A minibinder for the phenylalanine–tRNA ligase beta subunit

The target was the phenylalanine–tRNA ligase beta subunit from Verrucomicrobiota, possibly a single domain of it.

Target sequence: MRTAKPKVDVYDLKGILEEFLEHFGVRGVNHARRPDSTGLFLESATISLGKNALGEMGQLLPALAKHYDLRDAVLLAELNLDLLLARRNQSKTFKALPAYPAIRRDVAMLVPEATTHEAVLNTVRQTKPQNLEAIELFDVFRGKNVPDGQKSMAYAFTYRNPERTLTDAEVNAAQEKLVEQLKRTIQATVRES

Starting binder: RRRRFRRGGLFVDIEAYRDRRTGDDRLVIVVLSDERSMERFAMVLAEAEEPSESLFEYLRAAR

Predicted starting complex, target first:
Amino acid sequence: MRTAKPKVDVYDLKGILEEFLEHFGVRGVNHARRPDSTGLFLESATISLGKNALGEMGQLLPALAKHYDLRDAVLLAELNLDLLLARRNQSKTFKALPAYPAIRRDVAMLVPEATTHEAVLNTVRQTKPQNLEAIELFDVFRGKNVPDGQKSMAYAFTYRNPERTLTDAEVNAAQEKLVEQLKRTIQATVRES
Amino acid sequence: RRRRFRRGGLFVDIEAYRDRRTGDDRLVIVVLSDERSMERFAMVLAEAEEPSESLFEYLRAAR
């Protein structure tokens, strides 16, 4: 599958968009391709939700990408957020039925540059923190206030029990164990953001 | 209101903004192959939002 093709193309954008819309809880999205270039896109698609225009997506014209000093293909989508929110609220699923609330804890940590997301996931798996439902890497930062050779990785840990509401105390206890193991295993320095 | 993440070796940025001319909230999704390009594009987004223009109108105006 790895060939001399561009590193990123419109199908990558479409896949990410479809995954995003699925998690957002929106169905009935249609794409209509525009294979010819426009004043903005090399190739693109209009996006609709039923009869309503939702937006458009495409690969930015290479000349415009070069103008902004961007190396590779730039894939863009712009969507009407008001419409997305309206359709999300109308799309009831069994997942939206009352469940006990989740508790989220964000952690920003400084790690060696070589540290991978996989290494963090492995540490979490070995720690087996109670009631952990989801792990999300939502930011990677380098630059000001980050020592050379290191990077900041920001994670959201979501805790939920399907049968009851969790207390802050038990979530804090699970989180503390997880953070301690991260410090030991991947040499993390933890900061609250 | 920005969310940035990686997916299959790609860098993804999702940002919401208000188009002040129409009053609509818009969601922009950007997919790039490297982090430096993501930083550059974040600056372009900030410039487009400063004068309250649509991102796509702003980009079309550049040559």
């Amino acid at each position: 599958m790895r060939t001399a093709k561009p590193k990123v193309d419109v199908y990558d954008l479409k896949g990410i968009l479809e995954e995003f819309l699925e998690h957002f809880g929106v169905r009935g999205v249609n794409h209509a391709r525009r294979p010819d270039s426009t004043g903005l896109f090399l190739e693109s698609a209009t996006i609709s939700l039923g009869k309503n225009a939702l937006g458009e997506m495409g690969q930015l014209l290479p000349a415009l990408a070069k103008h902004y000093d961007l190396r590779d293909a730039v894939l863009l989508a712009e969507l009407n957020l008001d419409l997305l929110l309206a359709r999300r609220n109308q799309s009831k699923t069994f997942k939206a039925l009352p469940a006990y609330p989740a508790i989220r804890r964000d952690v920003a940590m400084l790690v060696p540059e070589a540290t991978t997301h996989e290494a963090v996931l492995n540490t979490v798996r070995q720690t087996k923190p109670q009631n952990l439902e989801a792990i999300e890497l939502f930011d990677v930062f380098r630059g000001k206030n980050v020592p050379d050779g290191q990077k900041s990785m920001a994670y959201a840990f979501t805790y939920r029990n399907p049968e009851r509401t969790l207390t802050d105390a038990e979530v804090n206890a699970a989180q503390e164990k997880l953070v301690e193991q991260l410090k030991r295993t991947i040499q993390a320095t933890v900061r609250e953001s | 209101r920005r969310r940035r993440f990686r997916r299959g070796g790609l860098f993804v940025d999702i940002e919401a903004y208000r188009d002040r001319r129409t009053g609509d909230d818009r969601l922009v999704i950007v997919v790039l192959s490297d982090e430096r390009s993501m930083e550059r594009f974040a600056m372009v987004l900030a410039e487009a939002e400063e004068p309250s223009e649509s991102l796509f109108e702003y980009l079309r105006a550049a040559r």

All structures and effects described here are computed predictions, and none has been checked by experiment.

1. The first variant had arginine in place of the binder's Asp25, alanine in place of Leu32 and aspartate in place of Ser37. Asp25, on strand 3, had paired its backbone with target Leu81 but sat near the like-charged Asp82. Leu32 had rested on target Val74, and Ser37, in helix 1, had grazed Leu70 and Arg71. The variant was predicted to bind more tightly and became the parent. Arg25 formed a salt bridge with Asp82, Asp37 hydrogen-bonded to the backbone of target Arg71 and Asp72, and Ala32 made little contact. Relieved repulsion and the added hydrogen bonds could both have helped.

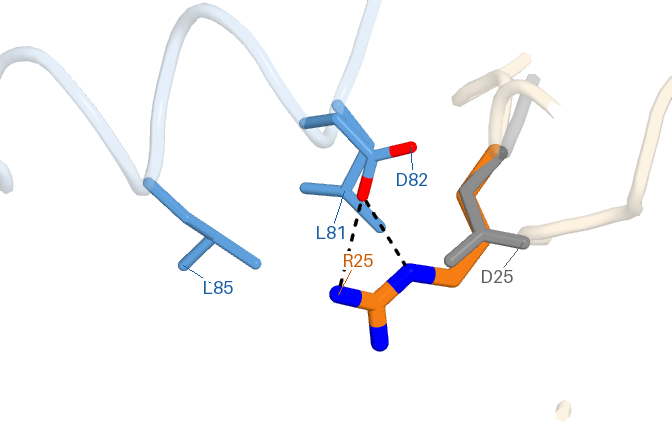
Arginine in place of Asp25 near Leu81, Asp82 and Leu85, with the old side chain gray, the new one orange and target residues blue. Each close-up shows one of several predicted models, with close polar atoms joined by dashes; only those that persist from model to model count as bonds in the text.

2. Asparagine went in place of Arg7, leucine in place of Val31 and tryptophan in place of Phe41. Arg7, on strand 1, had touched target Ile16 and formed a salt bridge with Glu19. Val31 had also met Ile16, while Phe41, in helix 1, lay against target Leu60, Leu70, Val74 and Leu76. The predicted effect was negative. Leu31 reached further, to Val8, Asp12 and Leu13, but Asn7 lost hold of the target and Trp41 lost Val74. Those losses probably outweighed the extra packing.

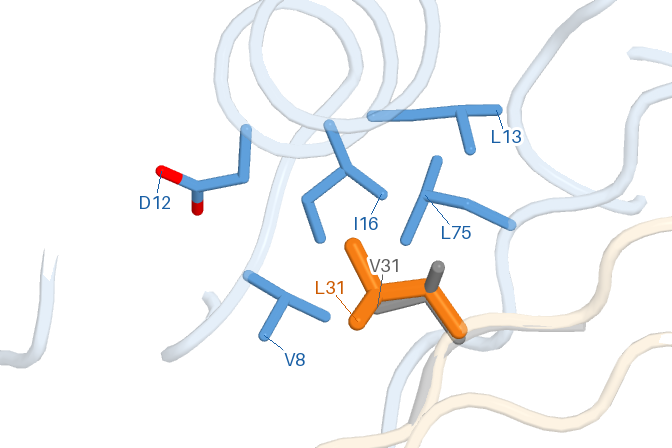
Leucine in place of Val31, with target Val8, Asp12, Leu13, Ile16 and Leu75.

3. This variant carried valine in place of Leu45, threonine in place of Phe56 and glutamine in place of Arg63. Leu45 had no lasting contact, and the terminal Arg63 had brushed target Leu64. Phe56, in helix 2, had spread across the target's Leu40, Phe41, Glu56 and Leu76 to Glu78. The variant outperformed the parent in silico and replaced it. Thr56 kept only Leu40, while Gln63 settled against Leu64 and Val45 grazed Leu76. The binder's Ile29 and Leu55 gained packing on Ala77 and Leu76, so removing the ring may have let its neighbours sit closer.

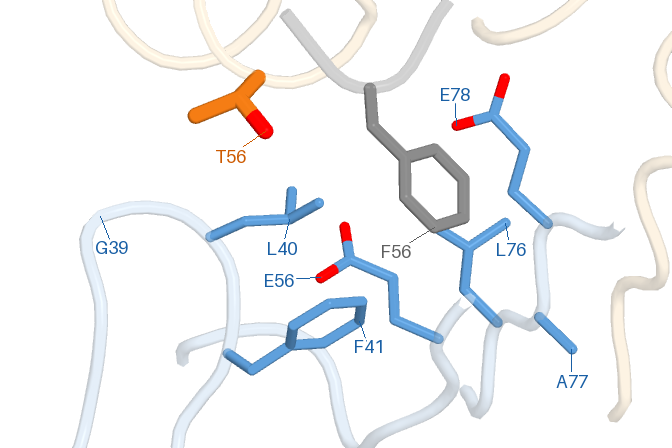
Threonine in place of Phe56, with target Leu40, Phe41, Glu56, Leu76 and Glu78.

4. Next came glycine in place of Val28, proline in place of Ser33 and alanine in place of Glu49. Val28 had lightly touched the target strand around Ala77, the loop residue Ser33 had skimmed Pro6, Val8 and Asp72, and Glu49 had no steady partner. Predicted binding was essentially unchanged, and the parent stayed. Pro33 leaned on Val8 and Asp72, while Gly28 and Ala49 offered almost nothing. Either these positions mattered little or their effects cancelled.

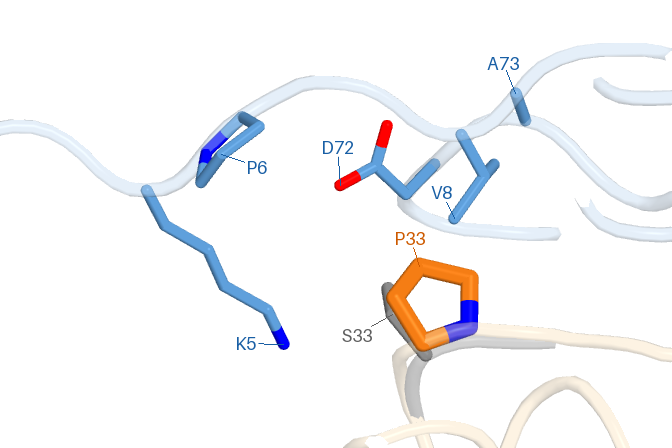
Proline in place of Ser33, with target Pro6, Val8 and Asp72.

5. Valine was put in place of both Arg7 and Leu27, with aspartate in place of Val44. Arg7 had held target Glu19 and Ile16, Leu27 on strand 3 had met Phe20, and Val44 in helix 1 had rested on Tyr68. This was expected to be a weaker binder. Val7 lost the salt bridge, Val27 traded Phe20 for Leu79, and Asp44 hydrogen-bonded to Tyr68. A second setback without Arg7 pointed toward its salt bridge, although placing a charge against an aromatic ring could also have been costly.

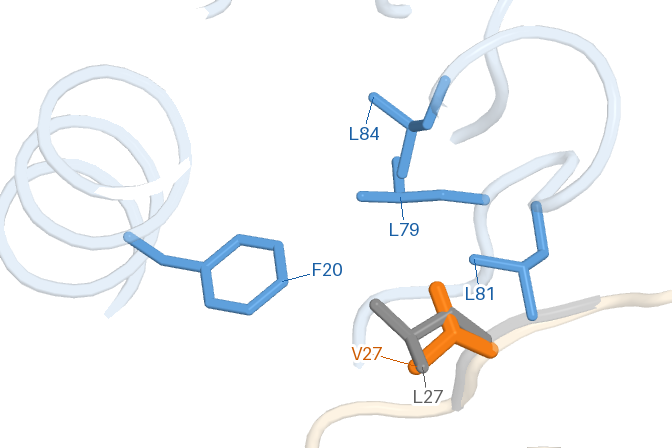
Valine in place of Leu27, with target Phe20, Leu79, Leu81 and Leu84.

6. The mutations here were leucine in place of Arg7, lysine in place of Ala32 and phenylalanine in place of Leu59. Arg7 had paired with target Glu19, Ala32 had grazed Ala73 and Val74, and Leu59 in helix 2 had contacted Leu40 and Tyr68. The variant was predicted to bind far more weakly. Leu7 kept Ile16 but could not pair with Glu19. Lys32 hydrogen-bonded to the backbone of Asp72 and Ala73, and Phe59 added Leu64, but the binder's Phe41 slipped off Leu76. Hydrophobic contact apparently could not replace the charge at position 7, though the other mutations may have deepened the loss.

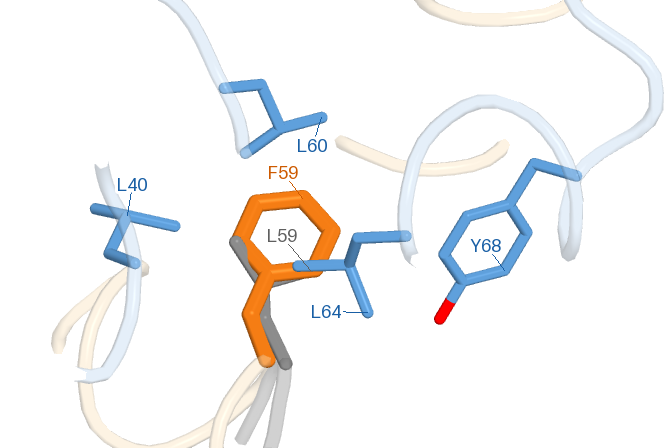
Phenylalanine in place of Leu59, with target Leu40, Leu64 and Tyr68.

7. This variant combined tyrosine in place of Arg26, valine in place of Leu27 and isoleucine in place of Ala42. Arg26 had formed a salt bridge with target Glu78, Leu27 had touched Phe20, and Ala42 had no regular contact. In silico it was level with the parent, which was retained. Tyr26 lay along Glu78 and Leu79, Val27 met Phe20 and Leu81, and Ile42 stayed off the target. New hydrogen bonds to Glu78 from the binder's Ser54 and Leu55 may have offset the missing salt bridge.

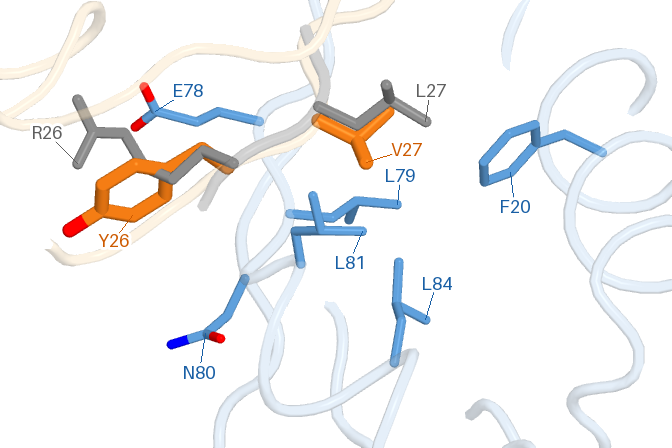
Valine in place of Leu27 and tyrosine in place of Arg26, with target Phe20, Glu78, Leu79 and Leu81.

8. Isoleucine went in place of both Asp24 and Leu55, and leucine in place of Glu39. Asp24 had sat close to the negative charge of target Asp82, Leu55 in helix 2 had touched Leu76, and Glu39 had no steady partner. The mutations were predicted to stabilize the complex, and all three were carried forward. Ile24 only brushed Asn80 and Asp82, Leu39 stayed clear of the target, and Ile55 lay against Glu78 and hydrogen-bonded to it through its backbone. The binder's Arg40 also gained a salt bridge with Asp69. Removing another acid from beside Asp82 was a plausible contributor.

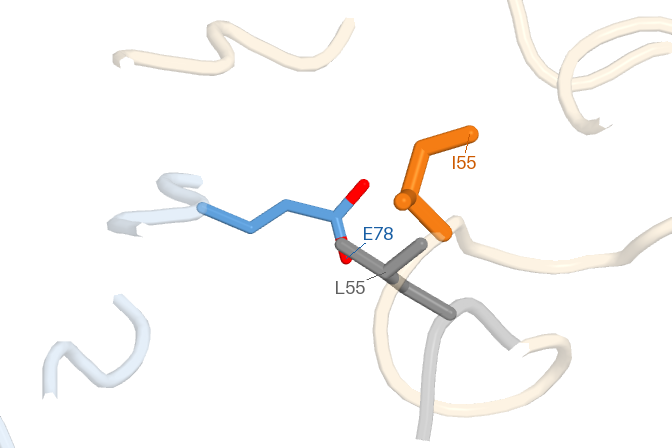
Isoleucine in place of Leu55, with target Glu78.

9. The new parent received asparagine in place of Phe11, valine in place of Leu27 and glutamate in place of Arg36. Phe11 had no stable contact, and Leu27 had met target Phe20 and Leu79. Arg36, in helix 1, had formed a salt bridge with Asp69 while lying near the like-charged Arg71. The predicted effect was neutral, so nothing was kept. Asn11 stayed off the target, Val27 preserved the leucine's contacts, and Glu36 paired with Arg71. Because this target loop carried both charges, one salt bridge could apparently substitute for another.

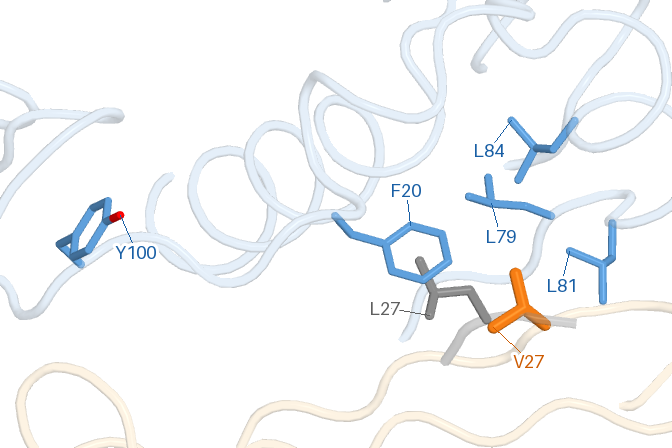
Valine in place of Leu27, with target Phe20, Leu79, Leu81 and Leu84.

10. Phenylalanine was tried in place of Arg2, isoleucine in place of Arg36 and threonine in place of Gln63. Arg2 had no steady partner, Arg36 had engaged target Asp69 and Arg71, and Gln63 had hydrogen-bonded to the backbone of Gly39. The variant underperformed badly in silico. The binder shifted on the target, with Ile36 meeting Val74 and neither Phe2 nor Thr63 holding a contact. The binder's Asp37 also let go of Leu70 and Arg71. Unlike glutamate, isoleucine offered the charged loop no partner, which may have loosened helix 1.

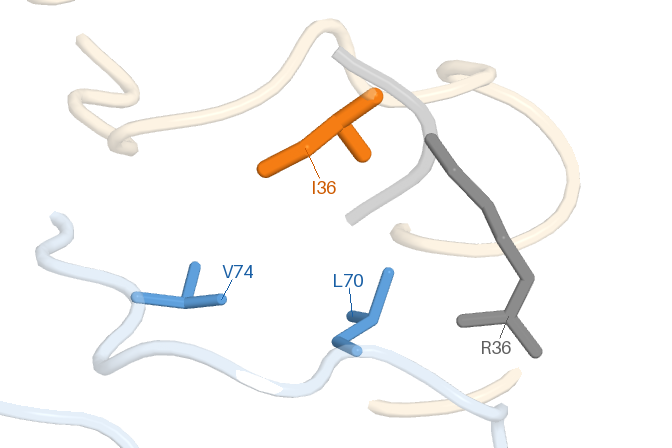
Isoleucine in place of Arg36, with target Leu70 and Val74.

11. This variant had tryptophan in place of Tyr17, proline in place of Val30 and tyrosine in place of Arg60. Tyr17, on strand 2, had hydrogen-bonded to target Glu78, and Val30 had skimmed Val74 to Leu76. Arg60, in helix 2, had touched Leu40 and paired with Glu56, although it lay near Arg34. The changes were predicted to destabilize the complex. Trp17 lost contact, Tyr60 rested on Gly39 and Leu40 without a salt bridge, and Pro30 remained peripheral. The lost polar links were a likely cost, and proline, lacking an amide hydrogen, may have disturbed the binder's sheet.

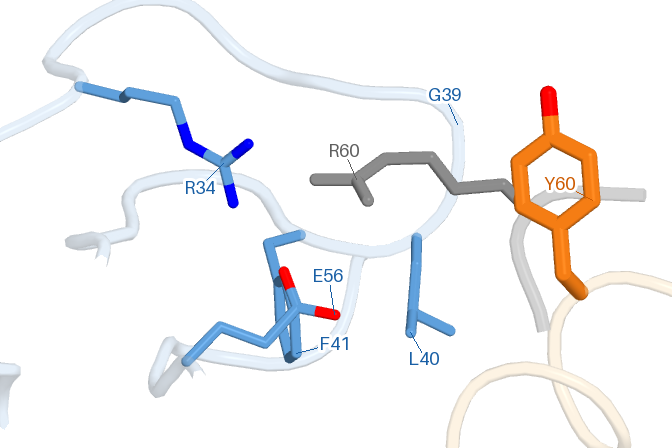
Tyrosine in place of Arg60, with target Arg34, Gly39, Leu40 and Glu56.

12. Glutamine went in place of Arg1, phenylalanine in place of Arg26 and asparagine in place of Phe41. Arg1 had no lasting contact, and Arg26 had lain against target Glu78. Phe41 had filled a patch formed by target Leu60, Tyr68, Leu70, Val74 and Leu76. The result was expected to be a much weaker binder. Gln1 stayed free and Phe26 met Glu78 and Asn80, but Asn41 kept only Val74. Since a ring at position 26 had been tolerated before, the likelier cause was a small polar residue leaving that hydrophobic patch unfilled.

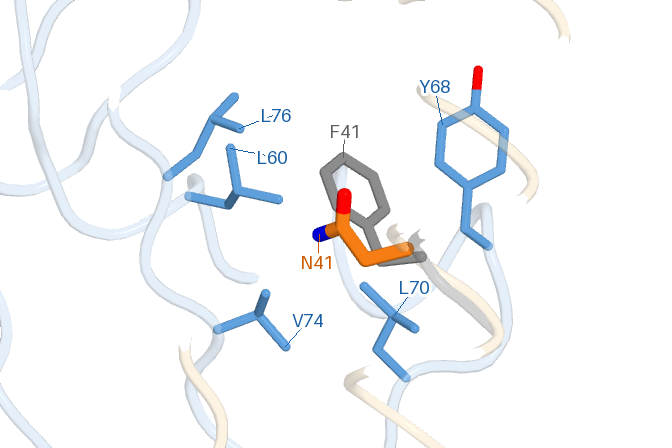
Asparagine in place of Phe41, with target Leu60, Tyr68, Leu70, Val74 and Leu76.

13. Tyrosine was placed at two sites, in place of Arg3 and Leu59, with asparagine in place of Arg40. Arg3 had no steady partner, Arg40 had paired with target Asp69 and touched Leu70, and Leu59 had met Leu40 and Tyr68. The variant was predicted to bind about as tightly as the parent and was set aside. Tyr3 made no contact and Asn40 lost the salt bridge, while Tyr59 reached Leu64 and hydrogen-bonded to Tyr68. These changes may have balanced, and position 59 evidently had room for a ring.

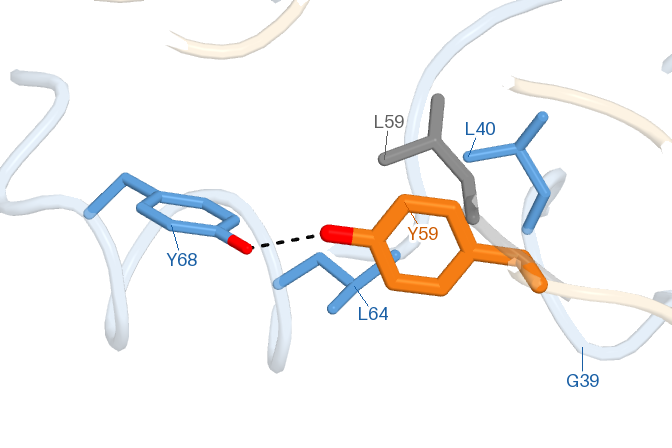
Tyrosine in place of Leu59, with target Leu40, Leu64 and Tyr68.

14. Here tyrosine stood in place of both Ile14 and Asp34, and valine in place of Asp37. Ile14, on strand 2, had contacted target Phe20, and the loop residue Asp34 had paired with Arg71. Asp37 had hydrogen-bonded to the backbone of Arg71 and Asp72. The predicted effect was strongly negative. Tyr14 lost Phe20, Tyr34 merely rested on Asp72, and Val37 kept only Leu70. The binder's Arg36 also released Asp69. The polar network around the target loop had largely gone, which probably compounded the loss of hydrophobic packing.

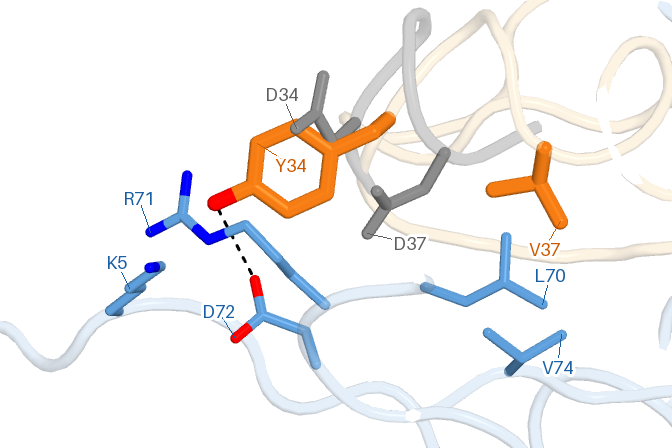
Valine in place of Asp37 and tyrosine in place of Asp34, with target Leu70, Arg71, Asp72 and Val74.

15. The mutations were asparagine in place of Ile14, lysine in place of Arg25 and glycine in place of Ser54. Ile14 had met target Phe20, Arg25 had paired with Asp82, and the loop residue Ser54 had hydrogen-bonded to Glu78. This variant underperformed the parent in silico. Asn14 left Phe20, Lys25 kept the backbone hydrogen bonds but not the salt bridge, and Gly54 only grazed Glu78. Each gave something up, though the repeated loss of Phe20 suggested that position 14 needed an aliphatic side chain.

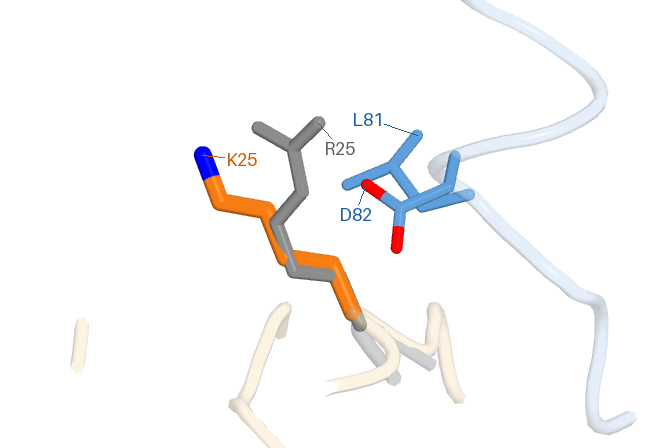
Lysine in place of Arg25, with target Leu81 and Asp82.

16. Asparagine went in place of Arg3, and serine in place of both Ala16 and Arg25. Arg3 had no regular contact, Ala16 had brushed target Leu81, and Arg25 had engaged Leu81 and Asp82. No appreciable change in binding was predicted, and the parent stayed. Asn3 grazed Leu97 and Ser16 grazed Leu81, while Ser25 kept the backbone hydrogen bonds without a salt bridge. The salt bridge thus seemed dispensable, and avoiding an acid here may have mattered more than supplying a base.

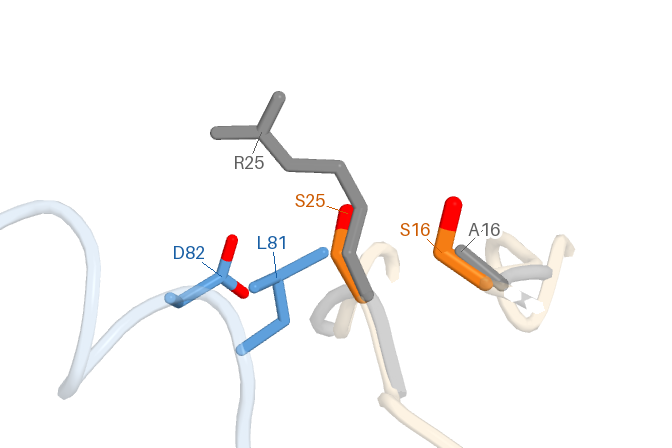
Serine in place of Arg25 and Ala16, with target Leu81 and Asp82.

17. This variant had lysine in place of Arg2, aspartate in place of Arg18 and tyrosine in place of Arg26. Only Arg26 had steadily touched the target, at Glu78. The mutations were predicted to destabilize the complex severely. Tyr26 met Glu78 and Asn80, and Lys2 and Asp18 made no contact, while the binder's Arg36 and Arg40 came away from Asp69. The local contacts did not explain so large a loss, especially as Tyr26 had been tolerated earlier.

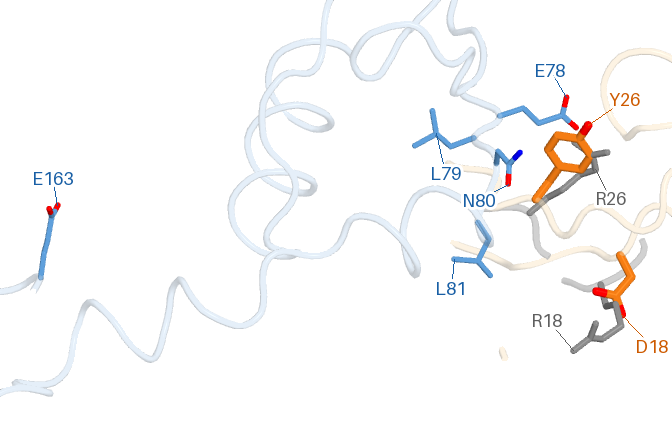
Tyrosine in place of Arg26 and aspartate in place of Arg18, with target Glu78, Leu79, Asn80 and Leu81.

The best design was variant 8, which combined the mutations of variants 1, 3 and 8. It was predicted to bind far more tightly than the starting binder, with a confidently modelled interface.

Final sequence: RRRRFRRGGLFVDIEAYRDRRTGIRRLVIVVASDERDMLRFAMVVAEAEEPSESITEYLRAAQ

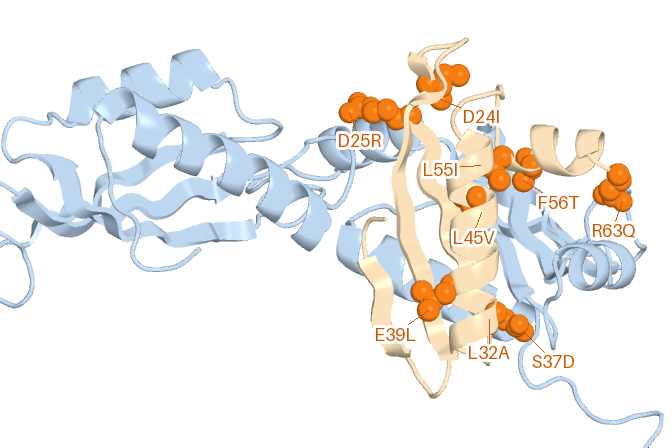
The final complex, with the target pale blue, the binder pale orange and side chains that differ from the start as orange spheres.

For this target, the predictions favored a binder strand that paired its backbone at positions 25, 27, 29 and 31 with the target from Leu81 to Leu75. Hydrophobic side chains supported it: isoleucine at 14 and leucine or valine at 27 against target Phe20, and phenylalanine at 41 in the patch around Leu70, Val74 and Leu76. Position 59 accepted leucine or tyrosine beside target Leu40 and Tyr68, and position 56 did not need a ring.

Around that core, the predictions favored arginine at 7 for target Glu19, aspartates at 34 and 37 for the Arg71 loop, and either charge at 36. The better designs also offered hydrogen bonds to target Glu78, from Tyr17 and positions 54 to 56, and Arg60 for target Glu56. They argued against acids at 24 and 25 beside target Asp82, polar residues at 14 or 41, and hydrophobic replacements at 7, 36 or 37. Because mutations always came in groups, each of these preferences remained an inference.